# Mutating a minibinder against ribosomal protein uL24

The target is large ribosomal subunit protein uL24 from Lachnospira eligens.

Target sequence: MSAVRIKKGDTVKVIAGKDKGKEGKVLSVNAKNHTALVEGVNMVTKHAKPSAANQQGGILHQEAPIDISNIAYSLKGKETKIGYDFKDGKKVRVAKATGEVID

Starting binder sequence: DLDEIERLLEEGTEEAWEEVFDRLADIAAELLRDGSISEADKAELRRLWARIDELEDDFEKNKDELREAFQALIAFIRRVRR

Co-folded model of the target and the binder:
């Protein structure tokens, strides 16, 4: 099961595909499409045409969506699955590899 | 509601069971916060949850056991809410 428990701001490691081994901060999560934007991961190059708003145009480098199944939460450089635990009657995310609360 | 959670469990898809997991976690948190259930019941709830959390690490290999663990937690919740 993919780790749909990933949130914006989490540090993740790419575990499959062309960017395998890269780490980056989650910029956004699209739960409906099962994708995320991860800083510095799945970079694409676009050529912005000159327009009234951007008279120079140019080359744009930006993150493209990556499937959440290809990333894992990274805790101090080690990948881990996310589980839930209960602290003071509150549901909290924990790193399953260490039991450490990550909320 | 528990009825909707049971319907999701019957669907049997990984997506449906992710929602079962999330919803049961929310109910478990509420019960642990509520001072009306016994310490023995809180301990049992924690054991039932720990089993689910362990089994869901490998959904495909543990599917039959995970179903039973979900059903056990649902039955527990129905009993303590009575």

Every structure and binding effect described here is a computational prediction, not a measurement.

## Glutamate 14 to glutamine

Binder Glu14, in helix 2, packs against target Met1 and hydrogen bonds to its backbone. In the model, the change to glutamine seems to hurt. Gln14 still touches Met1, but the hydrogen bond disappears, as do contacts from binder Glu18 to target Val4 and from binder Phe59 to Met1. The hold on the target's N-terminus may loosen more broadly. The starting sequence remains the working design.

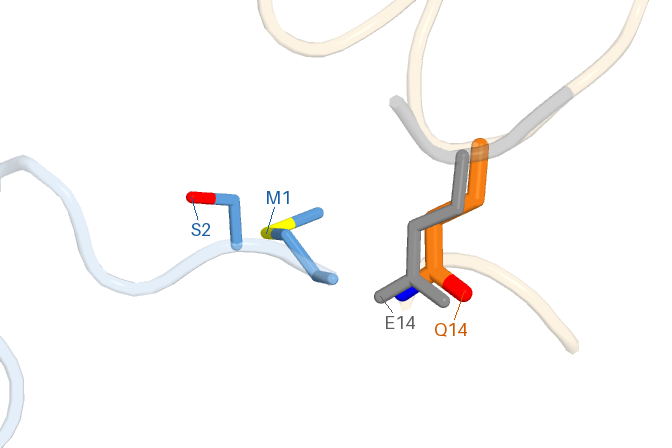
Glutamate 14 to glutamine near target Met1 and Ser2, with the old side chain in gray, the new one in orange and target residues in blue. Throughout, dashed lines are the polar contacts of just the one model drawn; only those that persist from model to model count as bonds in the text.

## Glutamate 14 to isoleucine

The same Glu14, with its contacts to target Met1, now becomes hydrophobic. This variant is predicted to perform on par with the working design and is not kept. Ile14 also gives up the hydrogen bond, so that loss alone cannot explain the glutamine result. Nonpolar packing against methionine may be an adequate substitute.

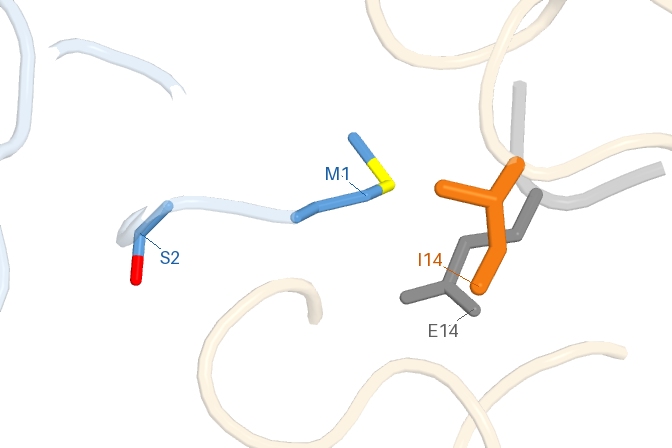
Glutamate 14 to isoleucine near target Met1 and Ser2.

## Glutamate 56 to glutamine

Binder Glu56, in helix 3, forms salt bridges with target Arg5 and Lys96. The sequence containing glutamine is predicted to bind more loosely and is dropped. Gln56 hydrogen bonds to Arg5 and touches target Met1, but both salt bridges go, along with the one from binder Glu18 to Arg5. These basic residues probably favor a charged partner.

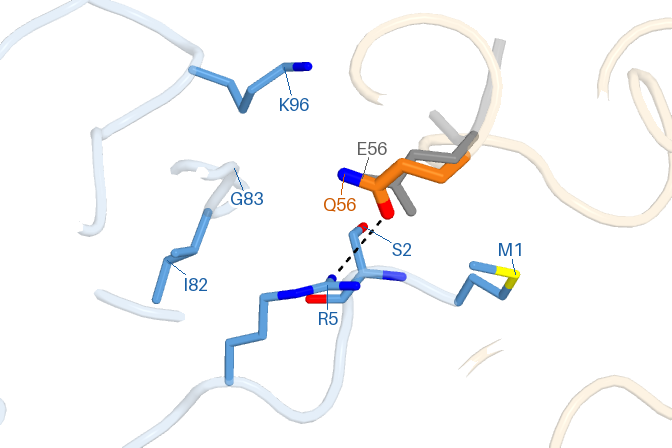
Glutamate 56 to glutamine near target Met1, Arg5 and Lys96.

## Phenylalanine 21 to serine, alanine 29 to leucine

In binder helix 2, Phe21 rests against target Arg5 and Tyr84, and Ala29 against target Phe86. Together, the changes seem to do little to predicted binding, and neither is kept. Ser21 trades the ring's packing for a hydrogen bond to Arg5, while Leu29 extends its reach to target Gly89 and Lys90. Gains and losses may cancel.

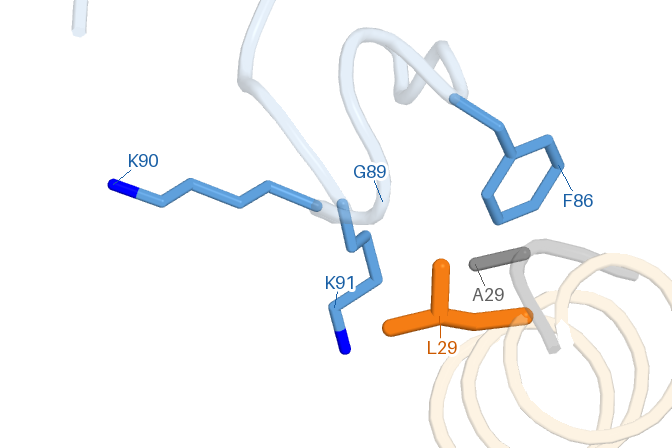
Alanine 29 to leucine near target Phe86, Gly89, Lys90 and Lys91.

## Leucine 32 to tyrosine, arginine 46 to glutamine

Binder Leu32, in helix 2, contacts target Phe86, while Arg46, in helix 3, only grazes target Asp85 and Phe86. The variant's computed performance roughly matches the working design, which stays unchanged. Tyr32 keeps the Phe86 contact, and Gln46 has no lasting partner. The larger ring apparently fits without finding anything new to hold.

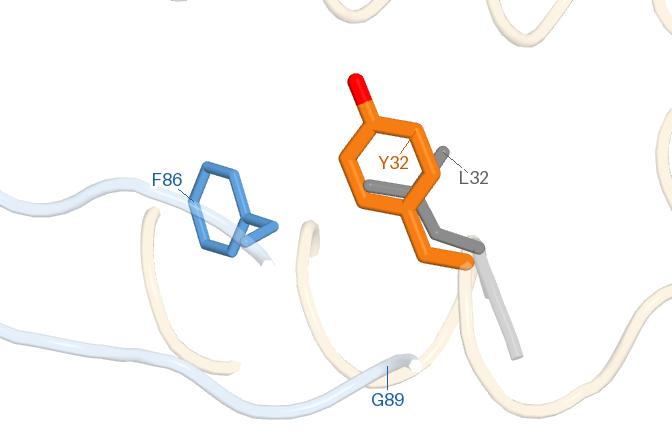
Leucine 32 to tyrosine near target Phe86 and Gly89.

## Tryptophan 49 to phenylalanine

Binder Trp49, in helix 3, packs against target Tyr84 and Phe86 and hydrogen bonds to the Tyr84 backbone. The sequence containing phenylalanine is predicted to bind more tightly and becomes the working design. Phe49 retains both aromatic partners without the hydrogen bond, and binder Asp22 gains a salt bridge to target Lys91. The smaller ring may let the two surfaces settle together more comfortably.

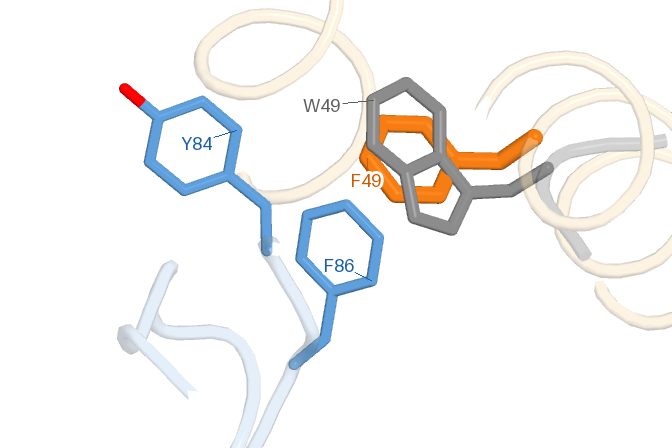
Tryptophan 49 to phenylalanine near target Tyr84 and Phe86.

## Glutamate 18 to serine

Binder Glu18, in helix 2, touches target Val4 and forms a salt bridge with target Arg5. The change to serine seems to hurt predicted binding badly and is discarded. Ser18 only brushes target Met1 and Val4. In this setting, the short, neutral side chain apparently leaves nothing to replace the lost pairing with Arg5.

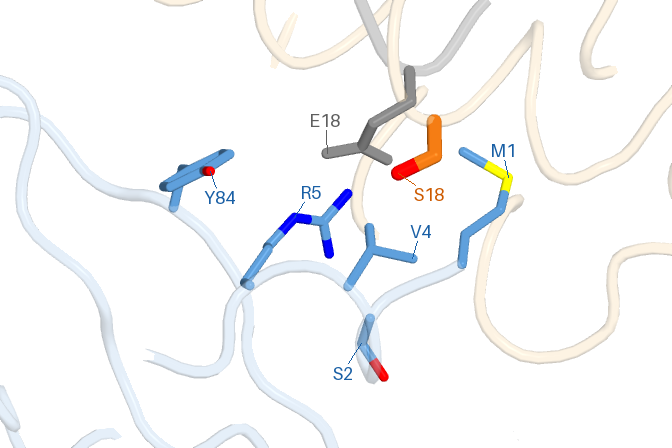
Glutamate 18 to serine near target Met1, Val4 and Arg5.

## Alanine 28 to valine, aspartate 53 to tyrosine

Binder Ala28, in helix 2, touches target Phe86. Asp53, in helix 3, holds target Lys96 through a salt bridge and a backbone hydrogen bond. The variant is predicted to outperform the working design, and both mutations carry forward. Val28 stays against Phe86. Tyr53 keeps the backbone hydrogen bond and spreads across target Gly83, Tyr84, Val94 and Lys96. Covering these strands plausibly outweighs the lost salt bridge, although neither mutation is tested alone.

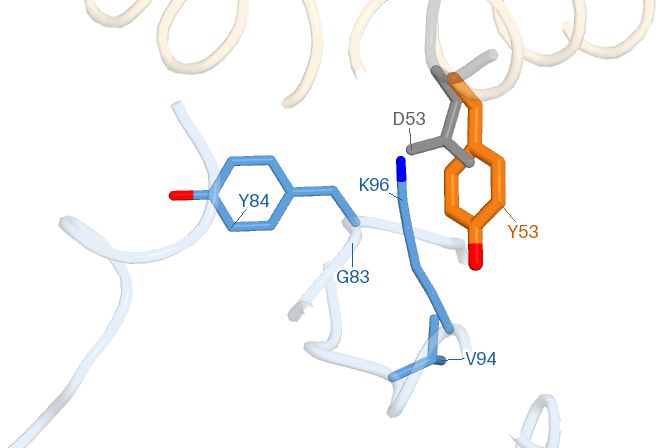
Aspartate 53 to tyrosine near target Gly83, Tyr84, Val94 and Lys96.

## Phenylalanine 21 to tyrosine

Binder Phe21 now lies against target Met1, Arg5 and Tyr84. The sequence containing tyrosine is expected to bind about as tightly and is not kept. Tyr21 adds contact with target Gly83 and a hydrogen bond to the Tyr84 backbone. However, it and binder Glu14 both release Met1, and binder Glu18 leaves target Val4, which may offset the gain.

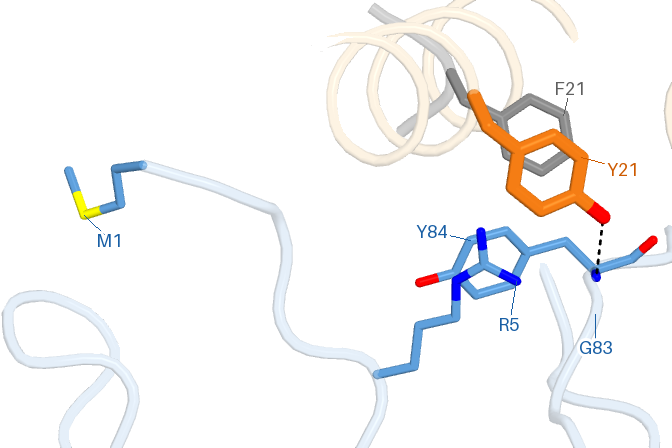
Phenylalanine 21 to tyrosine near target Met1, Arg5, Gly83 and Tyr84.

## Valine 28 to leucine

Binder Val28 sits against target Phe86. In the model, the change to leucine seems to hurt greatly, so valine stays. Leu28 still meets Phe86, but binder Ala25 and Tyr53 lose target Tyr84, and binder Ala29 loses target Lys91. Since alanine and valine both fit, the longer side chain probably pushes its neighbors out of register.

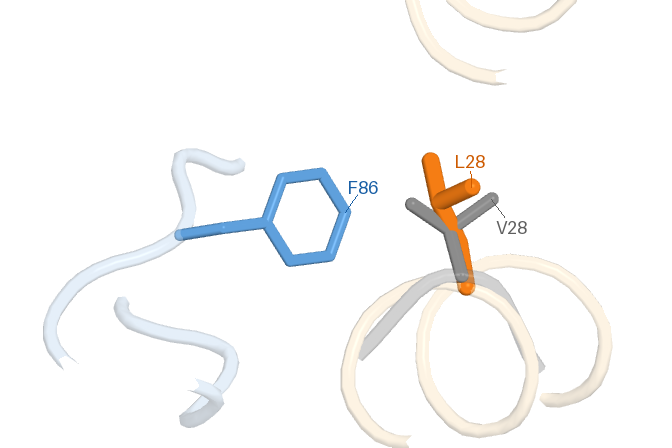
Valine 28 to leucine near target Phe86.

## Tryptophan 17 to alanine, glutamate 18 to serine, phenylalanine 76 to leucine, valine 80 to isoleucine

In binder helix 2, Trp17 skims target Met1, and Glu18 engages target Met1, Val4 and Arg5. Phe76 and Val80, in helix 4, have no stable target contacts. The variant's computed performance falls far below the working design, and it is dropped. Ser18 touches target Ala3 and hydrogen bonds to Arg5, while binder Glu14 and Phe21 lose Met1. The other new residues make no steady contact. Serine may again be costly, but changes to the binder's own packing could also contribute.

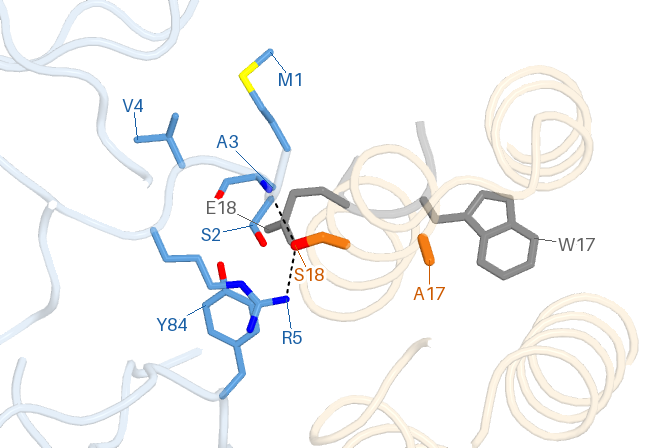
Glutamate 18 to serine and tryptophan 17 to alanine near target Met1, Ala3, Val4 and Arg5.

## Glutamate 15 to aspartate, glutamate 18 to serine, phenylalanine 21 to tyrosine, aspartate 57 to alanine

In binder helix 2, Glu15 has no steady partner, Glu18 contacts target Met1, Val4 and Arg5, and Phe21 contacts target Met1, Arg5 and Tyr84. Asp57, in helix 3, makes a backbone hydrogen bond to target Lys81 and a salt bridge to target Lys96. The sequence containing all four is predicted to bind more tightly and becomes the working design.

Asp15 picks up target Met1 and Ser2 as binder Glu14 lets go. Ser18 hydrogen bonds to the target's Ala3 backbone and, through its own backbone, to Arg5. Tyr21 again reaches target Gly83 and the Tyr84 backbone, while Ala57 hardly touches the target. Binder Asp22 switches its salt bridge from target Lys91 to Arg5.

Neither Ser18 nor Tyr21 helps alone, so the benefit may come from a joint rearrangement around the target's N-terminus. No single mutation can take the credit.

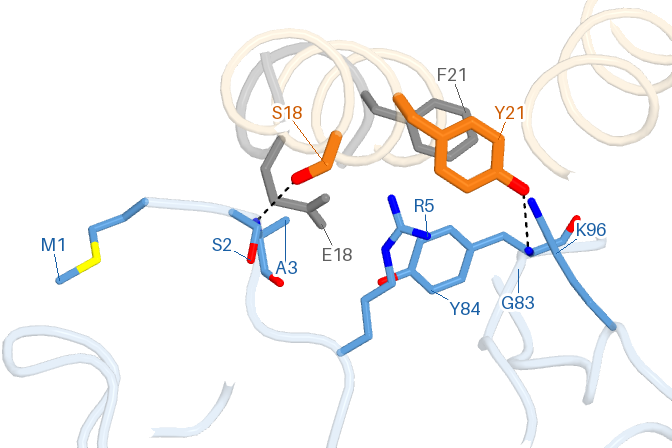
Phenylalanine 21 to tyrosine and glutamate 18 to serine near target Ala3, Arg5, Gly83 and Tyr84.

## Glutamate 14 to glutamine, aspartate 15 to serine, glutamate 56 to aspartate, alanine 57 to leucine

Binder Glu14 now has no steady partner, Asp15 contacts target Met1 and Ser2, Glu56 bridges target Arg5 and Lys96, and Ala57 grazes target Lys81 and Lys96. These changes seem to hurt predicted binding severely, and none is kept. Gln14 and Ser15 make only glancing contacts, Leu57 meets Lys96, and the shorter Asp56 pairs with Lys96 alone. Hydrogen bonds from binder Ser18 to target Ala3 and from binder Asp22 to target Tyr84 also vanish. Several anchors apparently weaken together.

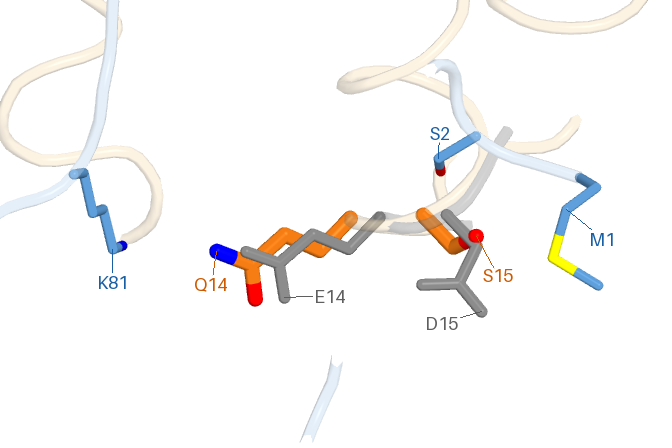
Aspartate 15 to serine and glutamate 14 to glutamine near target Met1, Ser2 and Lys81.

## Tyrosine 21 to arginine, phenylalanine 49 to histidine

Binder Tyr21 covers target Arg5, Gly83 and Tyr84, and Phe49 covers target Tyr84 and Phe86. The variant is predicted to perform far worse than the working design and is set aside. No reliable binding arrangement emerges, so new contacts cannot be read. Arginine might repel Arg5, and histidine may be too polar for the aromatic patch.

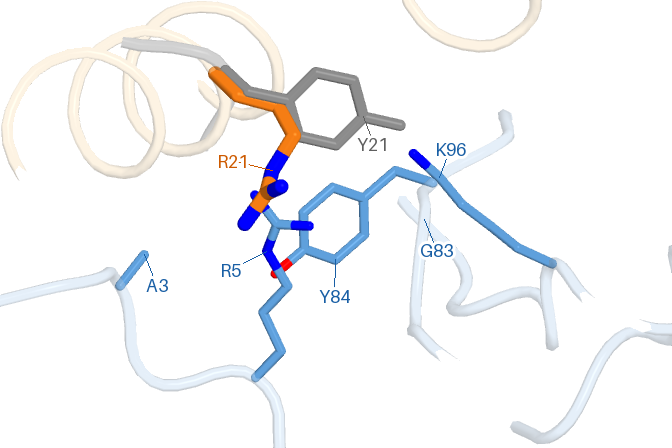
Tyrosine 21 to arginine, overlaid on the working design's pose, near target Arg5, Gly83 and Tyr84.

## Phenylalanine 49 to valine

Here only binder Phe49, the partner of target Tyr84 and Phe86, changes. The sequence containing valine is expected to bind far more loosely and is dropped. Its placement on the target is uncertain. Tryptophan and phenylalanine both span these rings, whereas valine is probably too short.

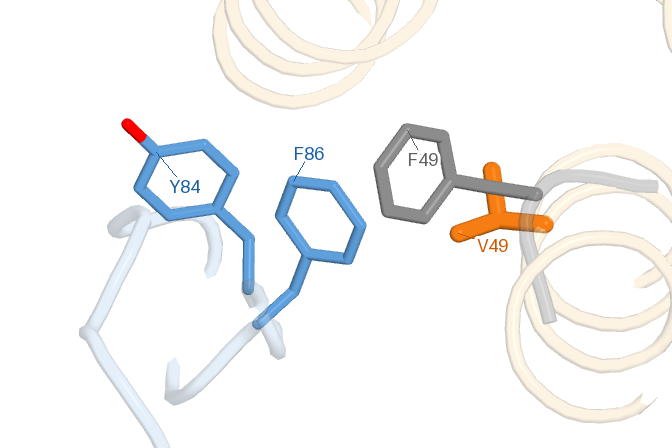
Phenylalanine 49 to valine near target Tyr84 and Phe86.

## Tyrosine 21 to phenylalanine, alanine 57 to leucine

Binder Tyr21 hydrogen bonds to the target's Tyr84 backbone alongside its ring contacts, while Ala57 lightly touches target Lys81 and Lys96. The pair seems to hurt predicted binding greatly and is not kept. The model yields no dependable complex. Phenylalanine serves in earlier designs, so either the hydroxyl matters more in the rearranged interface or Leu57 fits poorly, or both.

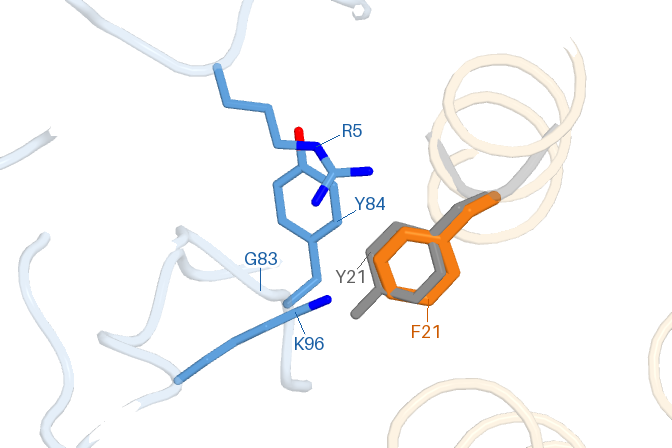
Tyrosine 21 to phenylalanine near target Arg5, Gly83 and Tyr84.

## Aspartate 15 to leucine, tyrosine 21 to aspartate, alanine 25 to isoleucine, glutamate 56 to glutamine

Binder Asp15 contacts target Met1 and Ser2, and Tyr21 contacts target Arg5, Gly83 and Tyr84. Ala25, in helix 2, nestles against target Tyr84 and Lys91, while Glu56 bridges target Arg5 and Lys96. The variant's computed performance is far below the working design, and it is discarded. With no trustworthy pose, contacts cannot explain the result. Losing a ring, crowding position 25 and neutralizing position 56 are all plausible causes.

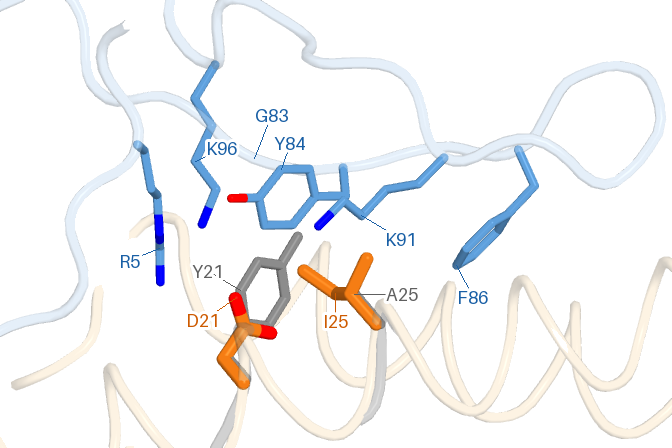
Tyrosine 21 to aspartate and alanine 25 to isoleucine, overlaid on the working design's pose, near target Arg5, Tyr84, Phe86 and Lys91.

## The final design

The best design overall carries Asp15, Ser18, Tyr21, Val28, Phe49, Tyr53 and Ala57. It is predicted to bind far better than the starting sequence, with a confidently modelled interface.

Final binder sequence: DLDEIERLLEEGTEDAWSEVYDRLADIVAELLRDGSISEADKAELRRLFARIYELEADFEKNKDELREAFQALIAFIRRVRR

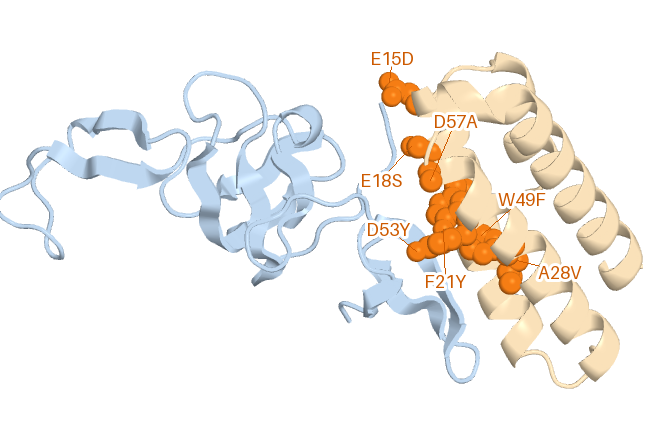
The final complex, with the target in pale blue, the binder in pale orange and side chains that differ from the start as orange spheres.

## What this target wants from a binder

The predictions favor aromatic and nonpolar coverage of the strand carrying target Tyr84 and Phe86. Binder position 49 does best with phenylalanine, flanked by tyrosines at 21 and 53. Compact binder residues Ala25, Val28 and Ala29 lie close against the same strand, with Leu32 beside Phe86. Valine at 49 and leucine at 28 are each strongly disfavored.

Around this patch, the predictions favor acidic partners for the target's basic residues. Binder Glu56 spans target Arg5 and Lys96, and neutralizing it is costly. Binder Asp22 pairs with target Arg5 and Asp26 with target Lys91, while binder Arg33 hydrogen bonds to the target's Gly89 backbone. These three are never mutated, so their roles rest on modelled contacts alone.

At the target's N-terminus, the predictions favor short polar side chains at binder positions 15 and 18, but only in the combination that includes Tyr21 and Ala57. They argue against removing Glu18 on its own. Leucine at 57 also warrants caution, since both variants containing it fare much worse, although it is never tested alone.